# Fitting an antibody Fv to a KTSC domain-containing protein

This site on a KTSC domain-containing protein from a Verrucomicrobiota bacterium mixes aromatic rings with charged side chains. A binder must cover the surface while compensating for the water it strips from polar groups. All structures and outcomes here are computed rather than measured.

Target sequence: MNMYAHPVKLAAVDAEMFESVGYVDGSRSLFIKFRNAPALCFEKVPRFRYQGLLAAPRKDAYYKTFIKDQFIAKAVEFPAAG

Starting Fv: VH: EVQLVESGGGLIQPGGSLRLSCAASGLTFSISAMSWVRQAPGKGLEWVSVIDTPSFIKYADSVKGRFTISRDNSKNTLYLQMNSLRAEDTAVYYCARQSSSEDSWGQGTLVTVSS VL: DIQMTQSPSSLSASVGDRVTITCQASQDIYDYLNWYQQKPGKAPKLLIYDATDLQTGVPSRFSGSGSGTDFTFTISSLQPEDIATYYCQQLYDVAFTFGQGTRLEIK

Folding the sequences together gives this model.
């Protein structure tokens, strides 16, 4: 079991489903911290998908259409604030 | 198999307009970011524009304000409306999907802008 | 815009030679760099994506290395069918600029 928290910087976003997102360029990993569900790490996500999510006026809809079922996801944990 | 087929090129006078089309198949078009790339005769490749969603559309400075990229997801078709054409717009125009290993290009369509 | 400086602009080499082409980005682009091969009258063909990853169906004599600002494309043993123009392209941020190209000829 991989419970390792990834040292990614999360940026707060204006969305109903999730509170923050982060992206690691080296691994092409997109991290989403959901408000009412476990955080997920999406694998092999092209950078333009992350850019598109940040630019989208309706981020929940963008996520559901372009991210949710398009990439392999794994549950992740983030350390307490620090 | 992904196929991208451009059409709409031709000879036009400076100041004129053309609309290029790119018919796509073998991919999930509606979730693909699509690009136009051009190549002037004997010259290198030049990125022109990309469209993902209506809120993510970008242009090269050389075409901004004159070219409009658009898509019709129900027809699996990408468009490039080219207005106020100049001699320096003469090129083969390629339709492309560029996403890491998911990289596909059409055969190109030639646009010639000449008096 | 991110400038991509590709070197050399042309080169001539013999079959069996090791060929090296470089690209330098004007800012950090991590590994968001592709290498393309283009033969006359044809669309570009992707050889290497994400700086180092070999595209499916591309011979193993082609390779890429580097990250950040300095990138290298290598043909370990040049073959006659490798006559082409080669381009790098950064895909980190718009405009997704190309290098000016390297025309490769066989001696």
């Amino acid at each position: 079991m991989n419970m390792y928290a990834h040292p990614v910087k999360l940026a707060a976003v204006d969305a109903e489903m999730f509170e923050s997102v982060g992206y690691v360029d080296g691994s092409r990993s997109l991290f989403i911290k959901f408000r009412n569900a476990p955080a997920l790490c999406f694998e092999k996500v092209p950078r333009f998908r992350y850019q598109g999510l940040l630019a989208a006026p309706r981020k929940d809809a963008y996520y559901k259409t372009f991210i949710k079922d398009q990439f392999i996801a794994k549950a992740v944990e983030f350390p307490a604030a620090g | 198999e992904v196929q991208l087929v451009e059409s709409g090129g031709g000879l036009i006078q400076p100041g004129g307009s053309l609309r290029l089309s790119c018919a796509a198949s073998g991919l999930t078009f509606s979730i693909s970011a699509m690009s136009w790339v051009r190549q002037a005769p004997g010259k290198g490749l030049e990125w022109v524009s990309v469209i993902d969603t209506p809120s993510f559309i970008k242009y090269a400075d050389s075409v901004k304000g004159r070219f409009t990229i658009s898509r019709d997801n129900s027809k699996n078709t990408l468009y490039l409306q080219m207005n106020s054409l100049r001699a320096e717009d003469t090129a083969v125009y390629y339709c492309a999907r560029q996403s890491s290993s998911e990289d596909s290009w059409g055969q190109g369509t030639l646009v010639t802008v000449s008096s | 815009d991110i400038q991509m400086t590709q070197s050399p602009s042309s080169l001539s080499a013999s079959v069996g030679d090791r060929v090296t082409i470089t690209c330098q980005a004007s800012q950090d682009i991590y590994d968001y760099l592709n290498w393309y091969q283009q033969k006359p009258g044809k669309a570009p063909k992707l050889l290497i994506y994400d700086a180092t990853d070999l595209q499916t169906g591309v011979p193993s004599r082609f390779s890429g290395s580097g990250s950040g600002t300095d990138f290298t494309f290598t043909i370990s043993s040049l073959q006659p069918e490798d006559i082409a123009t080669y381009y790098c392209q950064q895909l980190y941020d718009v405009a997704f600029t190309f290098g000016q190209g390297t025309r490769l000829e066989i001696k």

Residues are numbered sequentially along each chain. Initially, the heavy chain faces target Phe48, Arg49, Tyr62 and Phe66, all in helices, while the light chain meets target Asp25, Arg28 and Arg47. Each trial edits the best design so far, called the reference, and is judged against it.

## Trial 1: Heavy-chain T53N and light-chain D31E

Heavy-chain Thr53 rests against target Tyr62 and Phe66, and light-chain Asp31 forms a salt bridge with target Arg28. Together, T53N and D31E are predicted to impair binding greatly, so neither is kept.

Asn53 retains its aromatic neighbours, but Glu31 only grazes target Gly26 and Arg28, and light-chain Asp50 loses its packing against that arginine. The longer acid may fit poorly despite its unchanged charge, although either edit could be responsible.

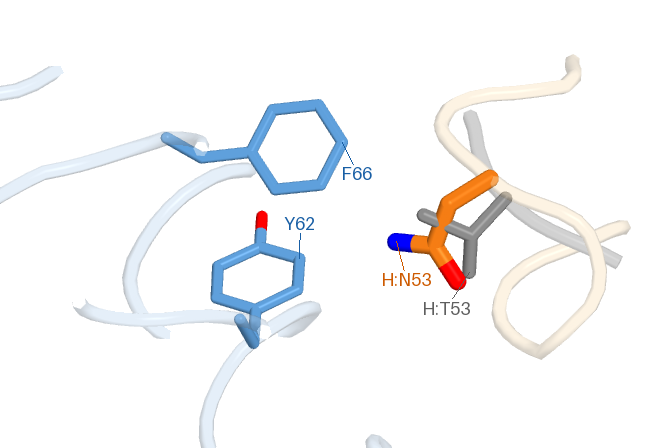
Heavy-chain T53N beside target Tyr62 and Phe66, with the old side chain gray, the new one orange and target residues blue. These views use one predicted model apiece and draw its polar contacts as dashes; a bond that most other predictions lack is treated as absent in the text.

## Trial 2: Heavy-chain S55D

S55D adds a negative charge in CDR-H2, where Ser55 touches target Pro57. The modelled interaction is about as strong as before, and the reference stands.

Asp55 touches the same loop proline, which offers no complementary charge and so presumably little to gain.

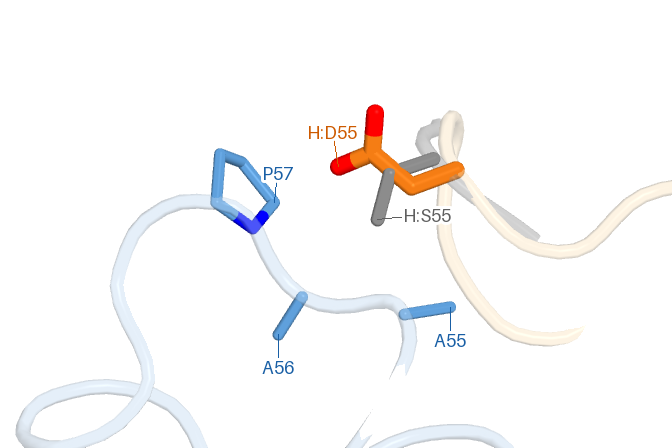
Heavy-chain S55D near target Ala55, Ala56 and Pro57.

## Trial 3: Heavy-chain S30T and D52N

Heavy-chain Ser30 scarcely reaches target Phe66, whereas Asp52 forms a salt bridge with target Arg49 and a hydrogen bond with target Tyr62. The variant carrying S30T and D52N underperforms in silico and is dropped.

Thr30 remains peripheral, while Asn52 loses those polar links and lies against target Phe48. The amide may still be costly to dehydrate while earning little in return, though its effect is not isolated.

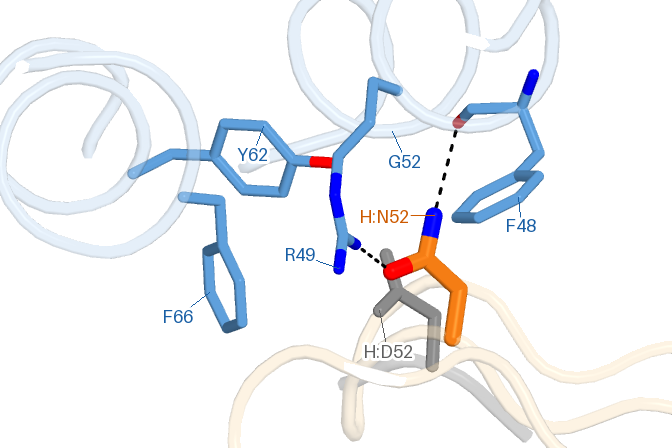
Heavy-chain D52N among target Phe48, Arg49, Tyr62 and Phe66.

## Trial 4: Heavy-chain I31L and S55D

Ile31 in CDR-H1 contacts target Phe66 and Gln70, and its backbone hydrogen-bonds to target Arg49. I31L is combined with S55D, at the serine beside target Pro57. The pair is predicted to improve binding and enters the reference.

Leu31 keeps the backbone bond and Phe66 but leaves Gln70, and Asp55 stays on Pro57. Light-chain Asp50 loses its packing on target Arg28. Since S55D alone is neutral, leucine probably supplies the gain, perhaps because its branching better suits the ring.

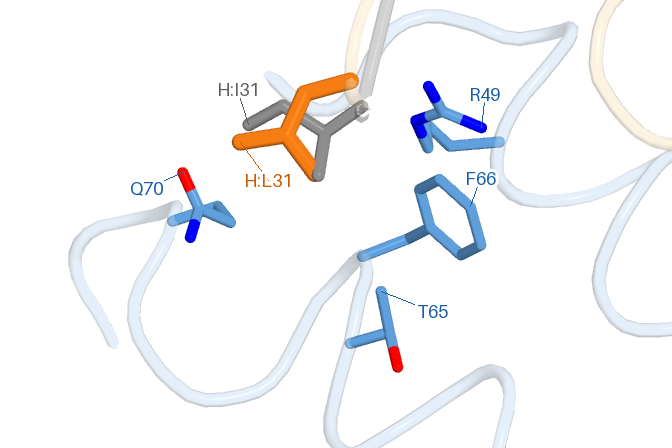
Heavy-chain I31L with target Arg49, Thr65, Phe66 and Gln70.

## Trial 5: Heavy-chain F56L

F56L replaces a CDR-H2 ring that leans on target Gln51. The result is roughly equal by the score, so Phe56 stays.

Leu56 touches target Phe48 as well as Gln51. Heavy-chain Val50 and light-chain Phe96 also reach Phe48, and heavy-chain Leu31 meets target Thr65. Additional contacts evidently need not strengthen predicted binding.

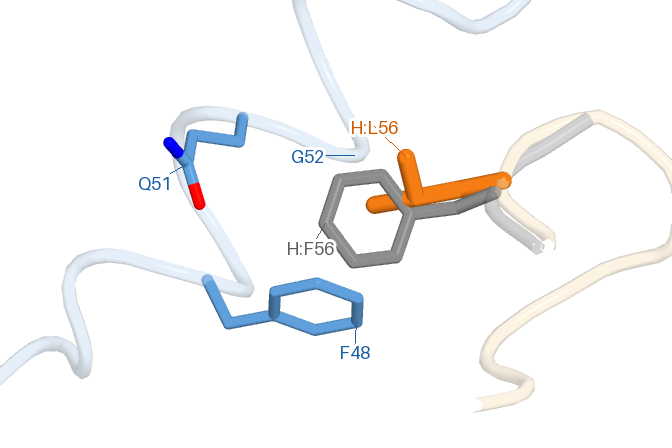
Heavy-chain F56L beside target Phe48, Gln51 and Gly52.

## Trial 6: Heavy-chain L31I and light-chain Y30H

L31I restores isoleucine where heavy-chain Leu31 meets target Arg49 and Phe66, while Y30H replaces a light-chain tyrosine lying on target Asp25. The modelled interaction gets weaker, and both edits are discarded.

Ile31 regains target Gln70, and His30 still touches Asp25. The loss agrees with a preference for leucine, although histidine may contribute.

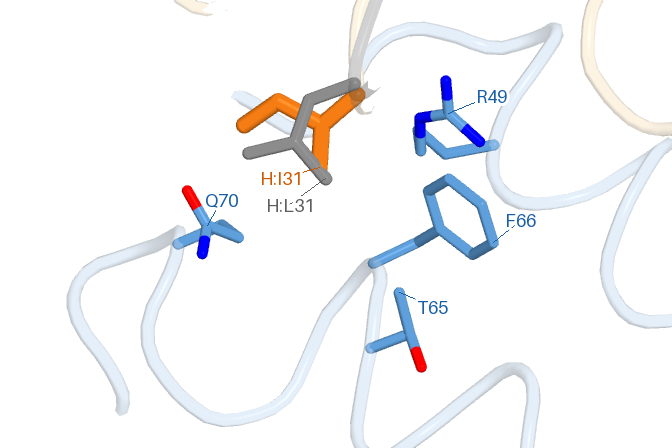
Heavy-chain L31I with target Arg49, Thr65, Phe66 and Gln70.

## Trial 7: Heavy-chain A33L

Ala33 in CDR-H1 presents a methyl group to target Phe48, and A33L enlarges it. This design outperforms the reference in silico and replaces it.

Leu33 contacts the same ring, and light-chain Tyr92 gains a hydrogen bond to target Arg47. The larger hydrocarbon probably shields more of the phenylalanine from water.

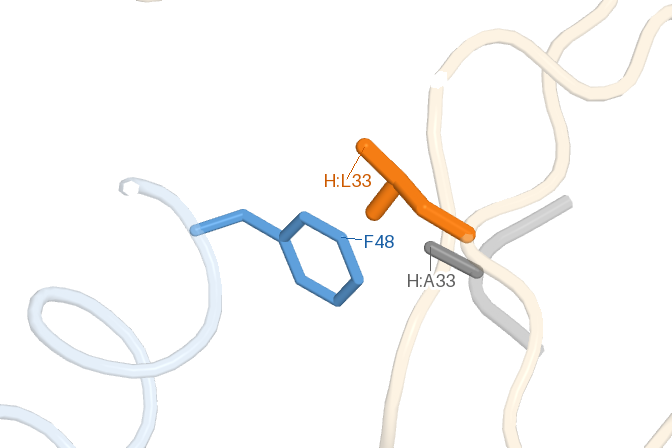
Heavy-chain A33L beside target Phe48.

## Trial 8: Light-chain D50Y

Asp50 in CDR-L2 forms a salt bridge with target Arg28. D50Y, which substitutes a neutral ring, is inferior by the score and is not retained.

Tyr50 lies against the arginine without pairing with its charge, and light-chain Tyr92 loses its new hydrogen bond. Ring packing appears to be an inadequate substitute for the ion pair.

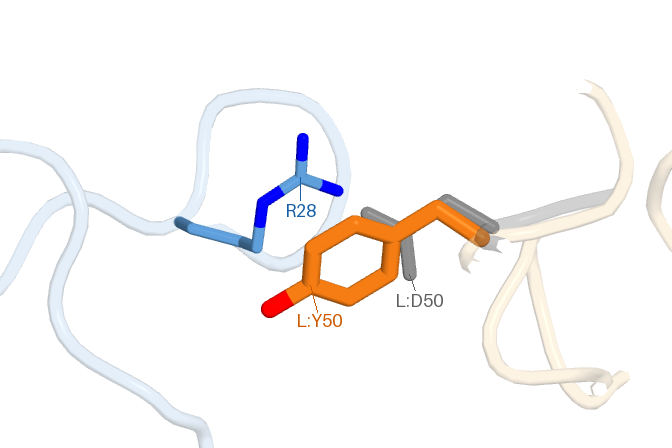
Light-chain D50Y beside target Arg28.

## Trial 9: Light-chain D31L and D93Y

These edits remove the light-chain acids Asp31, paired with target Arg28, and Asp93, hydrogen-bonded to target Gln51. The modelled interaction gets much weaker, leaving the reference in place.

Leu31 merely brushes target Asp25 and Gly26, and Tyr93 hardly meets Gln51, although heavy-chain Ser100 gains a hydrogen bond to Arg28. As in trial 1, the missing Asp31 salt bridge is a plausible cause, confounded by a second edit.

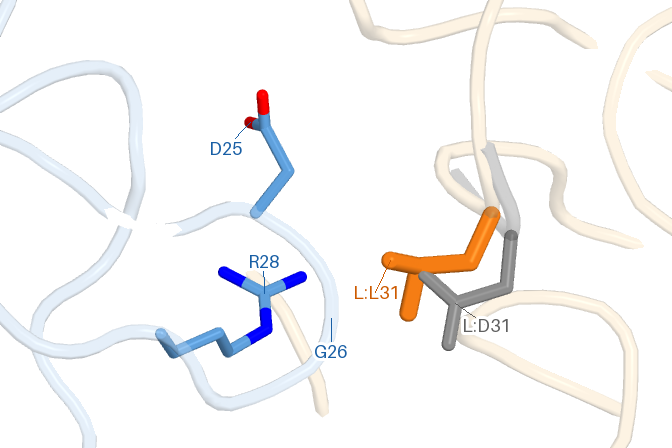
Light-chain D31L near target Asp25, Gly26 and Arg28.

## Trial 10: Light-chain D50F

D50F exchanges light-chain Asp50, a charged partner of target Arg28, for a ring with no hydroxyl. It is predicted to impair binding, and aspartate stays.

Phe50 rests on the arginine, and light-chain Tyr92 again loses a hydrogen bond to target Arg47. The similar behaviour of both rings points to the missing carboxylate.

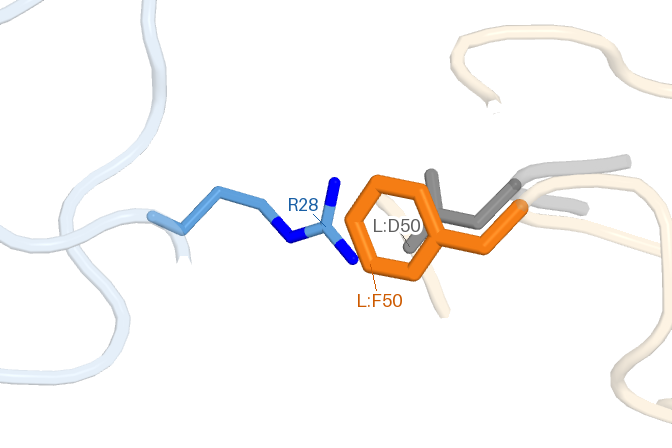
Light-chain D50F beside target Arg28.

## Trial 11: Light-chain Y30F

Y30F removes the hydroxyl from Tyr30 in CDR-L1, which lies against target Asp25. Predicted binding is essentially unchanged, and the edit is set aside.

Phe30 preserves the contact, suggesting that the hydroxyl contributes little.

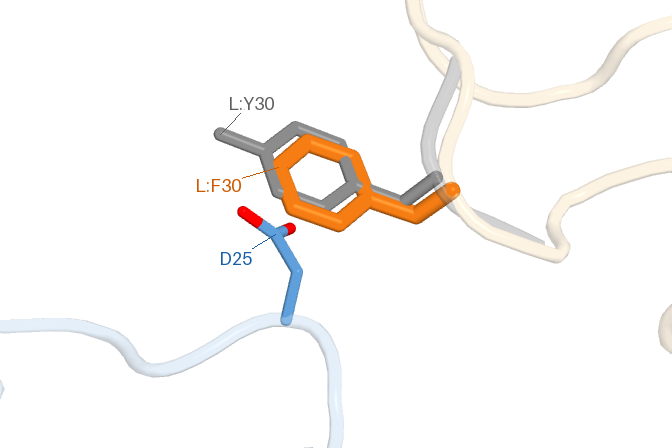
Light-chain Y30F next to target Asp25.

## Trial 12: Light-chain Y92Q

Tyr92 in CDR-L3 engages target Arg47 through packing and through backbone and side-chain hydrogen bonds. Y92Q performs comparably in silico, so the reference keeps tyrosine.

Gln92 makes only glancing contact with target Arg47 and Gln51. The contacts do not explain why this costs so little.

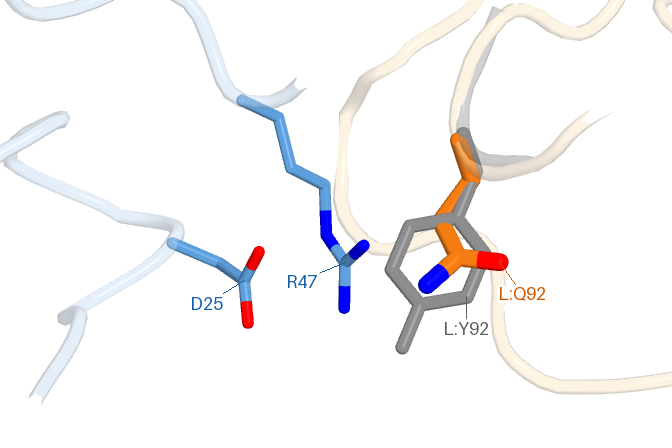
Light-chain Y92Q with target Asp25 and Arg47.

## Trial 13: Heavy-chain D52L

Asp52 in CDR-H2 now touches target Phe48 while maintaining its salt bridge to target Arg49 and hydrogen bond to target Tyr62. D52L puts a hydrocarbon in its place. The variant is superior by the score and becomes the reference.

Leu52 gives up the polar links and nestles against target Phe48, Tyr62 and Phe66, while heavy-chain Thr53 regains contact with Tyr62. Hydrophobic burial probably outweighs the lost bonds. This also fits trial 3, where asparagine surrenders the same bonds but remains polar.

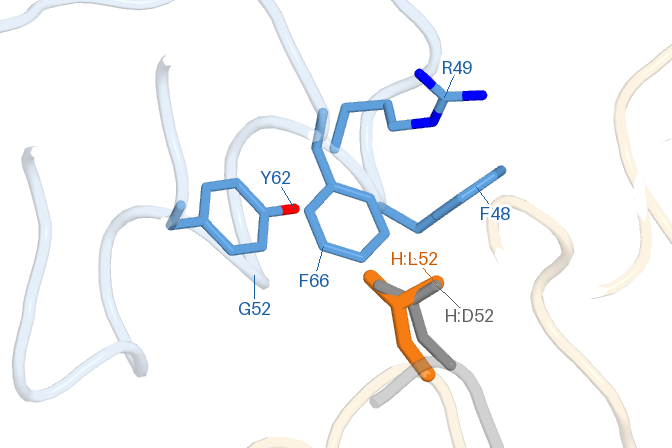
Heavy-chain D52L among target Phe48, Arg49, Tyr62 and Phe66.

## Trial 14: Heavy-chain L33N and S99F

Heavy-chain Leu33 covers target Phe48, while Ser99 in CDR-H3 only skims target Pro46 and Phe48. Combined, L33N and S99F underperform in silico and are dropped.

Asn33 stays on Phe48, Phe99 meets target Pro46 and Arg49, and light-chain Tyr32 gains a hydrogen bond to target Tyr23. Placing an amide against the ring may outweigh these additions, but the bulk of Phe99 could also be unfavorable.

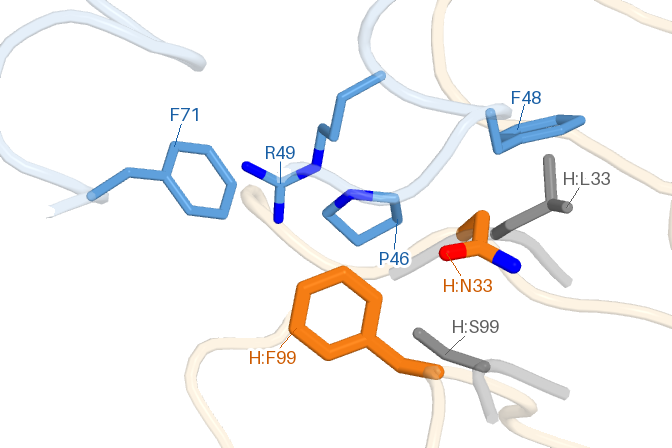
Heavy-chain S99F and L33N with target Pro46, Phe48, Arg49 and Phe71.

## Trial 15: Light-chain D93M

D93M replaces the CDR-L3 aspartate that hydrogen-bonds to target Gln51. The modelled interaction holds about steady, and the reference is unchanged.

Met93 finds no lasting partner, and heavy-chain Phe56 loses contact with target Gly52. Asp93 thus seems dispensable, which casts more suspicion on D31L in trial 9 without clearing D93Y.

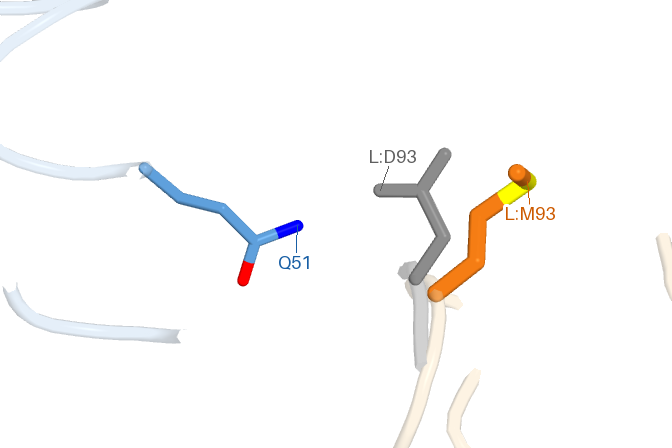
Light-chain D93M near target Gln51.

## Trial 16: Heavy-chain S99R and light-chain Y32W

Heavy-chain Ser99 lightly touches target Pro46 and Phe48. Light-chain Tyr32 sits among target Asp25, Arg28 and Arg47, hydrogen-bonding to the aspartate's backbone and side chain. S99R with Y32W is predicted to impair binding severely, and neither is kept.

Arg99 contacts Pro46. Trp32 meets Pro46 and the target arginines but loses Asp25. Elsewhere, light-chain Tyr92 reaches Asp25, and light-chain Asp93 forms a salt bridge with Arg47. Losing the tyrosine hydroxyl may be costly, as may adding positive charge near an arginine-rich surface.

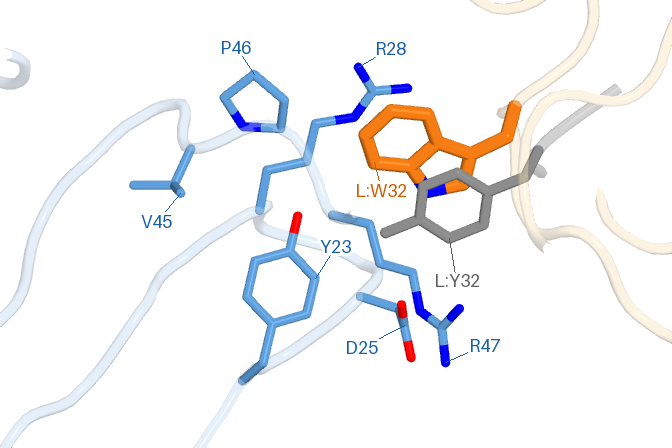
Light-chain Y32W among target Tyr23, Asp25, Arg28, Pro46 and Arg47.

## The resulting design

The best design comes from trial 13. It carries heavy-chain I31L, A33L, D52L and S55D with the original light chain. It is far superior to the start by the score, and its interface is predicted with confidence.

Final Fv: VH: EVQLVESGGGLIQPGGSLRLSCAASGLTFSLSLMSWVRQAPGKGLEWVSVILTPDFIKYADSVKGRFTISRDNSKNTLYLQMNSLRAEDTAVYYCARQSSSEDSWGQGTLVTVSS VL: DIQMTQSPSSLSASVGDRVTITCQASQDIYDYLNWYQQKPGKAPKLLIYDATDLQTGVPSRFSGSGSGTDFTFTISSLQPEDIATYYCQQLYDVAFTFGQGTRLEIK

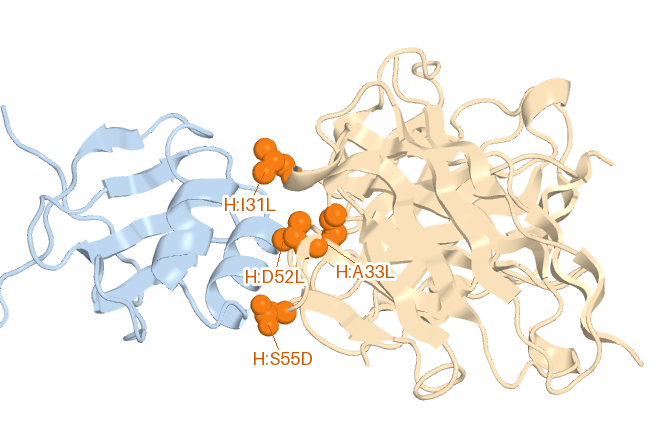
The whole final complex, with the target pale blue, the binder pale orange and side chains that differ from the start as orange spheres.

## What this target wants

The predictions favor leucine at heavy-chain positions 31, 33 and 52, covering target Phe48, Tyr62 and Phe66 even at the expense of a salt bridge. Designs with asparagine against this patch fare worse, though each carries another edit.

Around target Asp25 and Arg28, they favor polar partners: light-chain Asp31 and Asp50 for the arginine, and Tyr32 for the aspartate. Only Asp50 is tested alone, and aromatic replacements there are best avoided. Changing Asp31 or Tyr32 also looks risky. Heavy-chain positions 55 and 56 and light-chain positions 30, 92 and 93 tolerate the single edits tried.

Overall, the modelled preference is for hydrocarbon against the target's aromatic helices, with well-placed carboxylates and a tyrosine hydroxyl against its charged strand and loop.